Fitting a helical minibinder to Glr2080

How do you cover a greasy surface when charges are scattered all through it? That is the problem posed by our site on Glr2080, a protein from Gloeobacter. Its helices present leucines and valines right beside aspartates, arginines and lysines, so a binder that shields the hydrocarbon from water must also accommodate the charged groups next door.

Here is the target: MHMQKWGALPVALGLTFTLCGSAAAQVKADLALTRSLLRTDRQEVVARAMNLREKEGEVFWPLYREYQAEVTKLNDRFIPILDTVFENKPLGEPKAQQLIDEVLQIREDELKLKKTYVQKFRTVLPAPIVVRYFQLEDKLDAVDRFDLAGTIPLVK

And here is our starting design, a helical minibinder of 82 residues: SEILIIILIKLLIKLEKIEKKLFESFEKSMGEVKKEKKKGELDDDEADDIMVSILLIYYRAKKIIYRIMPIIRILLRKVIKQ

Co-folded model of the target and the binder:
């Protein structure tokens, strides 16, 4: 996979203003476009940071896309949790317990997913490249988590 | 209000200009690192560390812009609907 155009984002961001029929539909389209651009932007960072040779890239990028699709599924599990927290209503004991249990389960599943994909990448790439990739993922995740944490209010 | 619509449109235009300038600065910084490496002032490992750092700074800066722009578009649509 070859990442090319960091400068294409302004044009793509402009397209959704005119195609959506209602305000709610336009909001959803804008959010979907933003999520798509952020995924593409992350992929370009990975491409530039990894400096893979052509043959290394041929085996890396299909696994990268597969792994990132699974990461997206895990991240989507946070959406109902965030919806509850942003309602800004006091939580009862059962709901609060449910939320912390699900958060912990998502974290456990995230670790299991990483272990699985370390093994998959190792079947086609040498260990130094796999370590470099997962170090890079840790760096990018730290940025994302810091920014996300800043927007989430503490439960009352 | 027409004034609020103008302000929000100008803010969107400014954010797009900032993103373009951010990309230009990023490319210039990456080019300088590659230039210093070719001159022998940076070895491969030093250049790699600096370029990864520049990439992370750029990644975070773009994420901030991409979080703000949809909020502004939502506000603009609400004001126009009035």
């Amino acid at each position: 996979m070859h990442m090319q155009k960091w400068g294409a984002l302004p044009v793509a961001l402009g397209l959704t203003f005119t195609l959506c029929g209602s305000a709610a539909a336009q909001v959803k389209a804008d959010l979907a476009l933003t999520r798509s651009l952020l995924r593409t932007d992350r992929q370009e960072v990975v491409a530039r940071a990894m400096n893979l040779r052509e043959k290394e890239g041929e085996v890396f990028w299909p696994l990268y896309r597969e792994y990132q699709a699974e990461v997206t599924k895990l991240n989507d599990r946070f959406i109902p949790i965030l919806d509850t927290v942003f309602e800004n209503k006091p939580l009862g004991e059962p709901k609060a317990q449910q939320l912390i249990d699900e958060v912990l389960q998502i974290r456990e599943d995230e670790l299991k997913l990483k272990k699985t994909y370390v093994q998959k990448f190792r079947t086609v790439l040498p260990a130094p490249i796999v370590v470099r990739y997962f170090q890079l993922e840790d760096k990018l995740d730290a940025v994302d988590r810091f920014d996300l944490a800043g927007t989430i209010p503490l439960v009352k | 209000s027409e004034i609020l619509i103008i302000i929000l449109i100008k803010l969107l235009i400014k954010l797009e200009k900032i993103e373009k300038k951010l990309f230009e600065s990023f490319e210039k910084s990456m080019g300088e690192v590659k230039k210093e490496k070719k001159k022998g002032e940076l070895d491969d490992d030093e250049a790699d560390d600096i370029m990864v750092s520049i990439l992370l700074i750029y990644y975070r800066a773009k994420k901030i812009i991409y979080r703000i722009m949809p909020i502004i578009r939502i506000l603009l649509r609400k004001v126009i609907k009035q």

Every structure and every change in binding you will meet is computed, and none is measured. A script picks the substitutions, always in the binder, and we compare each variant with the best design so far, which we call the parent sequence.

1. We begin with K63->R, on the binder's second helix. The lysine rests against the target's L38 and D144 and forms a salt bridge with that aspartate. When you put arginine here, predicted affinity rises, and this becomes the parent sequence. The arginine keeps the salt bridge and the contact with L38, and adds a hydrogen bond to the backbone of L38. Its broad guanidinium group can donate hydrogen bonds in several directions, which probably lets it serve both partners at once.

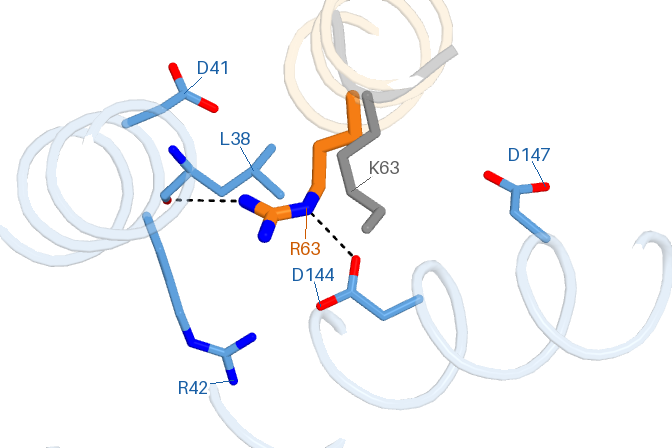
K63->R near the target's L38, D144 and D147, with the old side chain in gray, the new one in orange and target residues in blue. Throughout, dashed lines are the polar contacts of just the one model drawn; the text follows the consensus of the predictions, so the two can differ.

2. Next comes R63->K/R77->Q. Binder R63 links the target's L38 and D144, while R77, farther along the helix, lies against the target's T18 and Q26 and pairs with its D30. In silico, these substitutions should lower affinity, so the parent sequence stays. The binder settles differently: lysine retains D144 but lets go of L38, and glutamine touches only the target's A23. Undoing the first substitution probably costs something. Losing the D30 salt bridge may add to that, but we cannot separate the two effects.

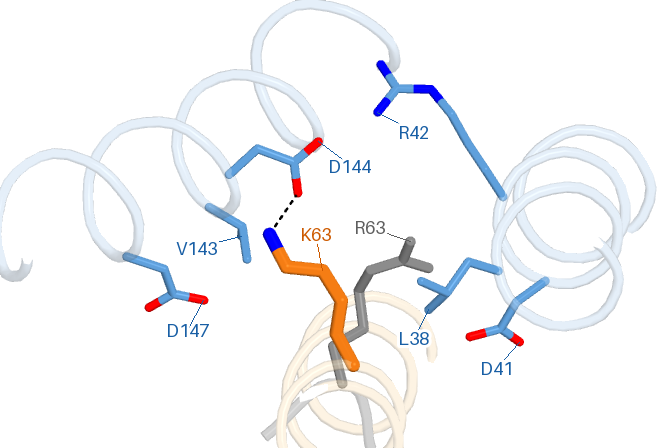
R63->K, shown with the target's L38, D144, D147 and their neighbors.

3. Now take K17->E/Y58->W, one substitution on each helix. In the current parent sequence, neither old residue keeps a consistent hold on the target. The predicted affinity improves, and we carry both forward. E17 stays out of the interface, but W58 lies against the target's D41, E44 and V45. The binder also repositions, so that its R63 gains a salt bridge to the target's D147 as its R60 loses one, and its Y59 gives up a hydrogen bond to the target's R42. The larger indole ring plausibly helps by covering the valine and the carbon portions of the acidic side chains, though it is not tested alone.

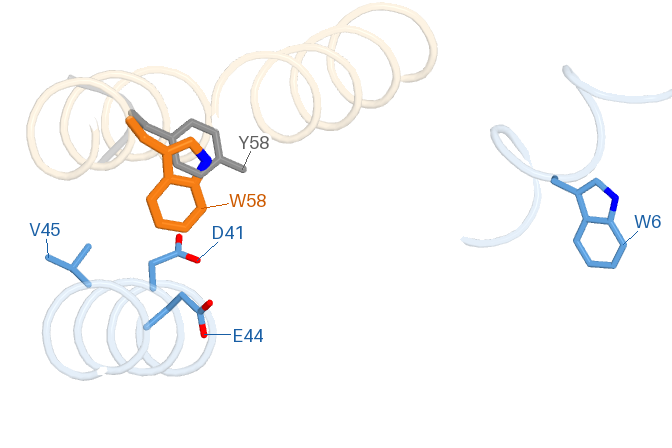
Y58->W beside the target's W6, D41, E44 and V45.

4. In D45->Q/P70->F, both on the second helix, the aspartate has no regular partner on the target and the proline just grazes the target's T34. Put this pair into the binder and modelled affinity rises, giving us a new parent sequence. Q45 remains unengaged, while F70 settles onto the target's D30 and L31. Nearby, binder R73 meets the same D30, and binder R77 hydrogen-bonds to the target's Q26. Phenylalanine offers more nonpolar surface, and removing proline restores a backbone hydrogen-bond donor to the helix. Either could help, as could the accompanying glutamine.

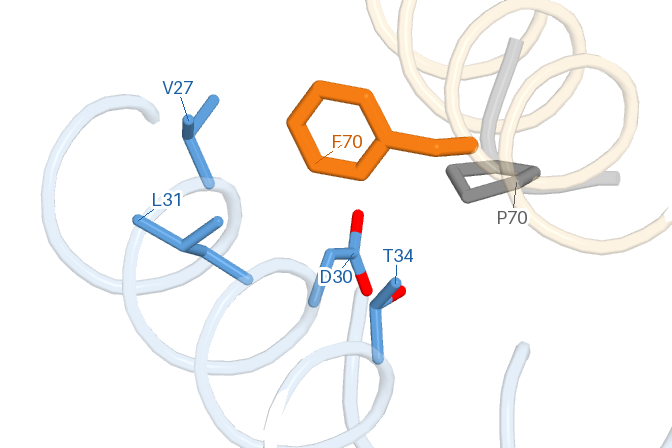
P70->F among the target's V27, D30, L31 and T34.

5. We move to the first helix for K10->L/K20->E/F26->T. The lysines make no lasting contact with the target, and the phenylalanine leans on the target's R48. By computation, this variant should raise affinity, and all three substitutions join the parent sequence. Yet none of the new side chains engages the target, so the contacts do not explain the gain. We can say that the design does without an aromatic ring at position 26.

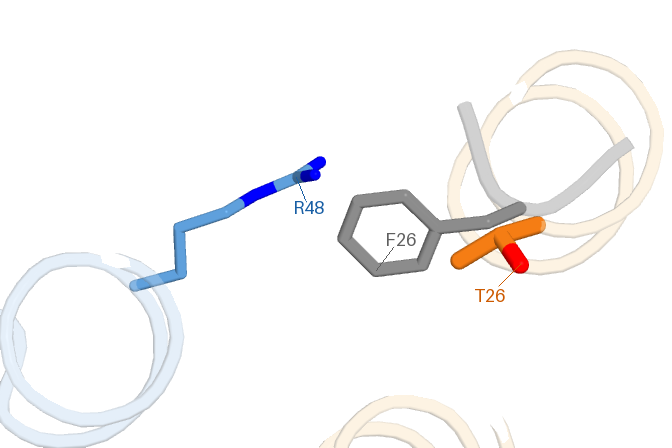
F26->T and the target's R48.

6. Consider E27->S/K62->F. Binder E27, on the first helix, forms a salt bridge with the target's R48, and binder K62, on the second, forms one with the target's D41. The prediction is a steep decline in affinity, and we keep the parent sequence. Serine still hydrogen-bonds to R48, but brings no charge, and phenylalanine only brushes the target's W6 and D41. Giving up both ion pairs is the likely cause, although we cannot say how the cost divides between them.

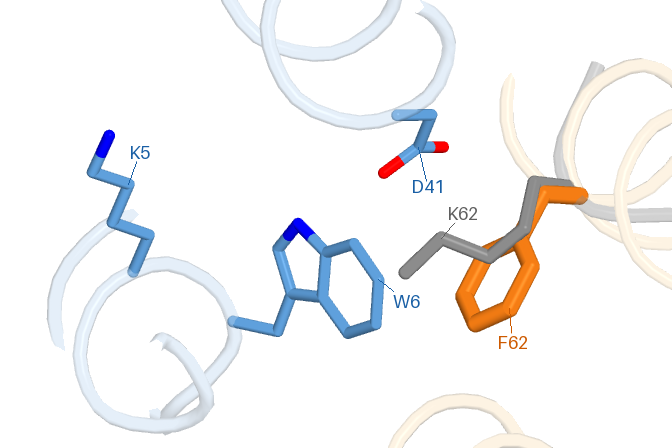
K62->F with the target's K5, W6 and D41.

7. With E27->R/L76->M, we replace the glutamate that pairs with the target's R48, along with a second-helix leucine that touches the target's L15. When you put these into the binder, expected affinity falls, so neither is kept. Both new residues lack a stable contact with the target. A positive arginine cannot replace glutamate as the partner of another arginine, which fits the previous result, but the lost leucine contact may matter too.

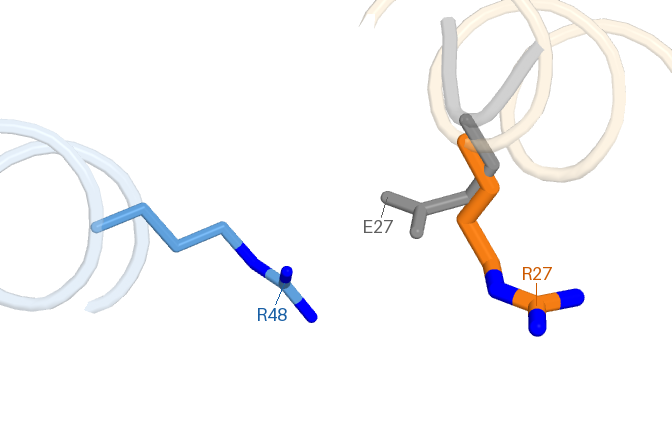
E27->R and the target's R48.

8. Our next variant is I9->W/Y66->L. The isoleucine, on the first helix, is outside the interface. The tyrosine, on the second, covers the target's L37 and L38 and hydrogen-bonds to its D41. In silico, affinity should stay about level, and the parent sequence is unchanged. W9 makes only glancing contact with the target's L15, while L66 still covers both leucines but cannot make the hydrogen bond. That suggests the nonpolar contact is the main job at position 66, unless the tryptophan is masking a loss.

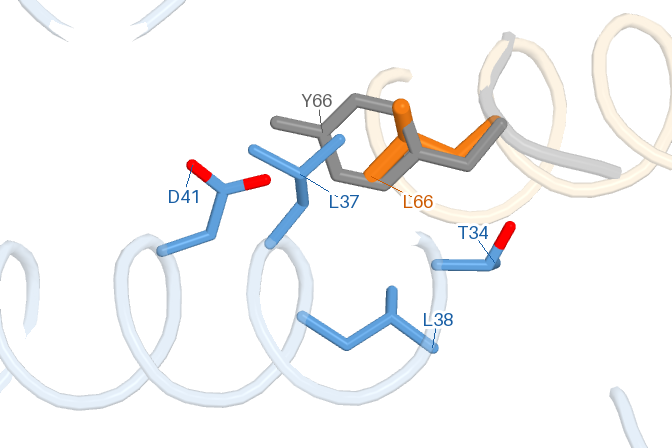
Y66->L facing the target's T34, L37, L38 and D41.

9. Y66->H changes that same tyrosine by itself, again with the target's L37, L38 and D41 as its partners. Predicted affinity shows no real departure from the parent sequence, so tyrosine stays. Histidine preserves the contact with both leucines as well as the hydrogen bond to D41. Taken with the leucine variant, this suggests that several kinds of side chain will do here, provided they cover the leucine pair.

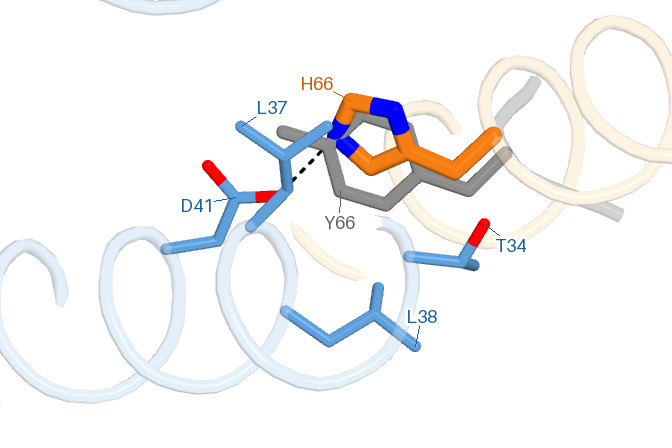
Y66->H facing the target's T34, L37, L38 and D41.

10. Now look at L56->F, on the second helix, where the leucine sits against the target's K139 and L140. Put phenylalanine there and computed affinity falls, so we retain leucine. The ring actually reaches more of the target, adding V45, L136 and V143. Binder L55 loses its contact with the target's V45, but that also happens in variants 8 and 9 with no evident penalty. The contacts therefore give no clear explanation; perhaps the rigid ring fits this space less comfortably. Touching more residues does not guarantee a better prediction.

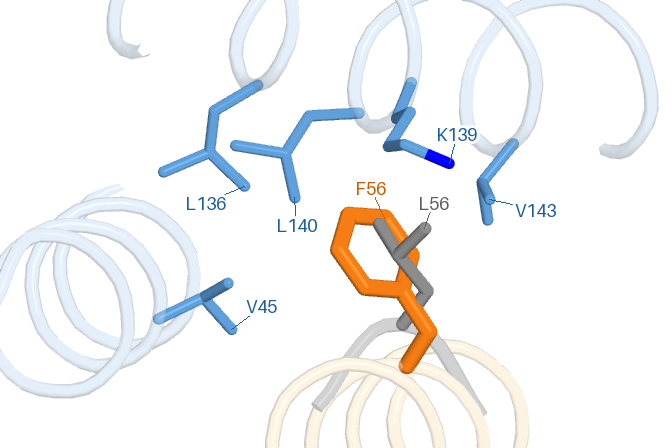
L56->F among the target's V45, L136, K139, L140 and V143.

11. In A61->G/M69->Q, both on the second helix, the alanine has no persistent target contact and the methionine skims the target's V11. According to the model, this pair should raise affinity, and it becomes the parent sequence. Neither new residue engages the target, although binder Y66, which lies between them, now also rests against the target's D41. A small local adjustment might be responsible, but the reason is unclear, especially since glycine usually destabilizes a helix.

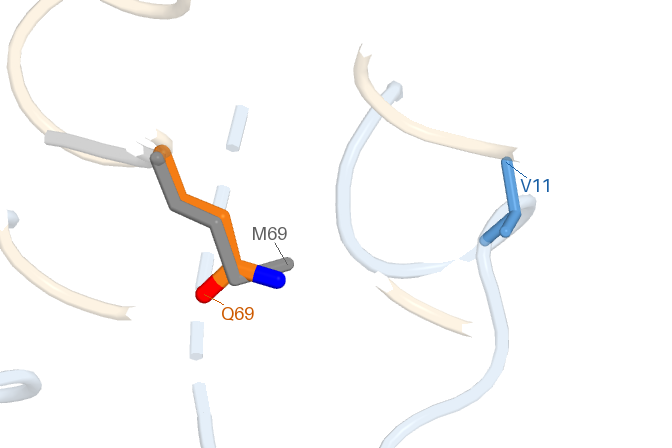
M69->Q and the target's V11.

12. Next, I50->E/I64->L replaces two second-helix isoleucines, neither of which has a regular partner on the target. The affinity prediction is essentially unchanged, and we stay with the parent sequence. The new residues also remain clear of the target, which is probably why even an added charge makes so little difference.

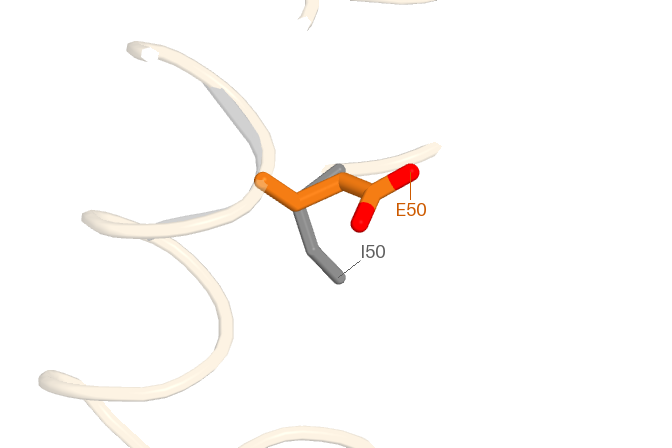
I50->E, with no target residue close enough to be drawn.

13. Then we have M51->K/I57->G/R60->Y, all on the second helix. Of the old residues, only the arginine consistently touches the target, at V143. When you put these into the binder, predicted affinity holds, and they are not adopted. Y60 spreads across the target's V143, F146 and D147, K51 lightly meets the target's R48 and N51, and G57 stays out of contact. The broader tyrosine contact may be worth little, or its companions may cancel a benefit.

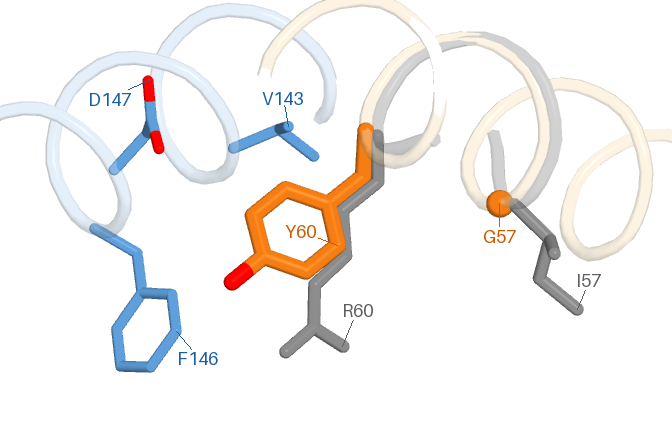
R60->Y and I57->G, shown with the target's V143, F146 and D147.

14. For E16->G/I72->T, the first-helix glutamate makes a faint contact with G7 in a target loop, and the second-helix isoleucine has no settled partner. In silico, the pair should leave affinity much as it is, so the parent sequence stands. Neither replacement holds onto the target, though binder I74 picks up the target's V27. These peripheral changes appear to matter little.

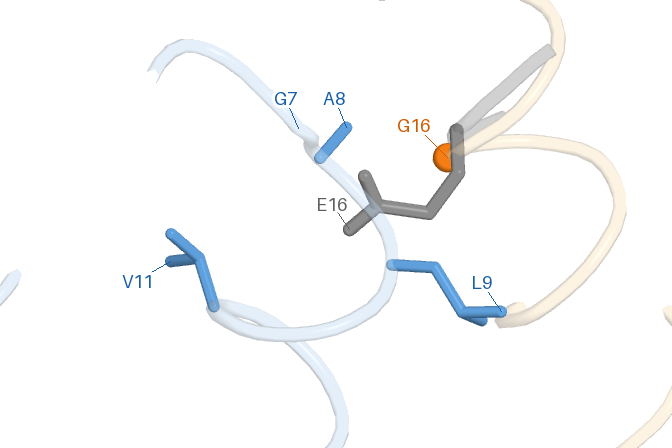
E16->G near the target's G7, A8, L9 and V11.

15. Now consider I9->L/Y59->V. The isoleucine is outside the interface. The tyrosine, on the second helix, nestles among the target's D41, R42, V45, L140, V143 and D144, and hydrogen-bonds to D144. Modelled affinity declines, and we keep the parent sequence. L9 remains unengaged, while V59 only grazes the target's D41, V45, L140 and V143 and loses the hydrogen bond. Binder K34 also ends up near the like-charged R48 of the target. The likeliest explanation is that valine is too short to fill the space and has no hydroxyl for the aspartate, although the substitution is not isolated.

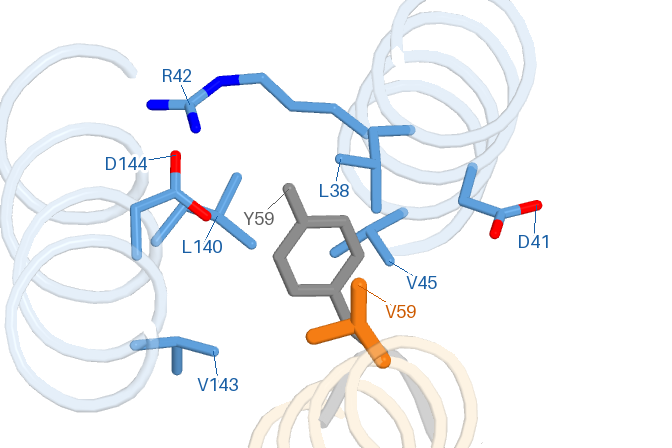
Y59->V surrounded by the target's D41, R42, V45, L140, V143 and D144.

16. In K35->E/R60->Y, the first-helix lysine has no sustained target contact, and the arginine again rests on the target's V143. Put these into the binder and expected affinity holds, leaving the parent sequence in place. E35 finds no partner, and Y60 once more covers the target's V143, F146 and D147. With a similar result alongside different companions, tyrosine seems to be tolerated here without offering an advantage.

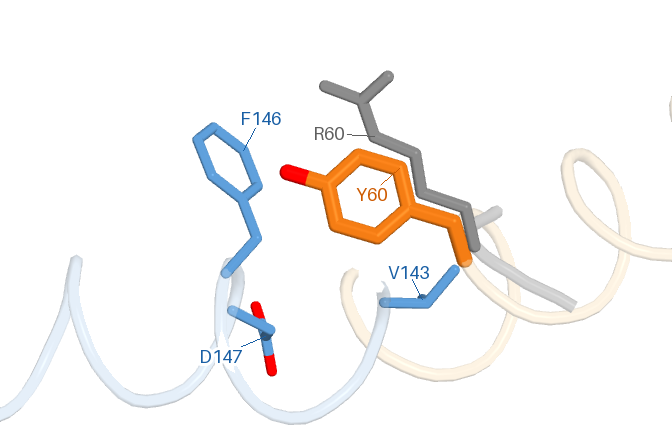
R60->Y against the target's V143, F146 and D147.

The best design overall is therefore variant 11, which carries K10->L/K17->E/K20->E/F26->T/D45->Q/Y58->W/A61->G/K63->R/M69->Q/P70->F. It is predicted to bind far better than the starting design, and its interface is modelled with confidence.

Here is its sequence: SEILIIILILLLIKLEEIEEKLFESTEKSMGEVKKEKKKGELDDQEADDIMVSILLIWYRGKRIIYRIQFIIRILLRKVIKQ

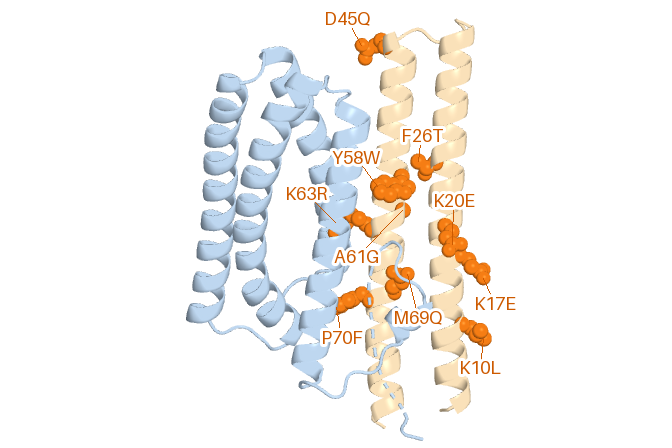
The whole final complex, with the target in pale blue, the binder in pale orange and side chains that differ from the start as orange spheres.

So what does this target want from a binder? The predictions favor a long helix, here the second, that lays nonpolar side chains along the target's hydrophobic patches. At its center, binder Y59 fills the space around the target's V45, L140 and V143 and offers a hydroxyl to D144. Beside it, binder L55 and W58 cover the target's V45, and binder L56 meets the target's K139 and L140. Farther along, position 66 covers the target's L37 and L38, apparently about as well with histidine or leucine as with tyrosine, and binder F70 reaches the target's L31. The tryptophan and phenylalanine each arrive with another substitution, so their individual value is an inference.

Around that core, the predictions favor complementary charge. The clearest case is arginine over lysine at binder position 63, which ends up paired with the target's D144 and D147. Binder K62, R67 and R77 meet the target's D41, D147 and D30, respectively, while binder E27 and D48 meet the target's R48 and R132. Position 60 seems to accept either arginine or tyrosine. What the predictions disfavor is phenylalanine at 56 and, judging from variants with paired substitutions, shrinking Y59 or removing or reversing the charges at 27, 62 and 77.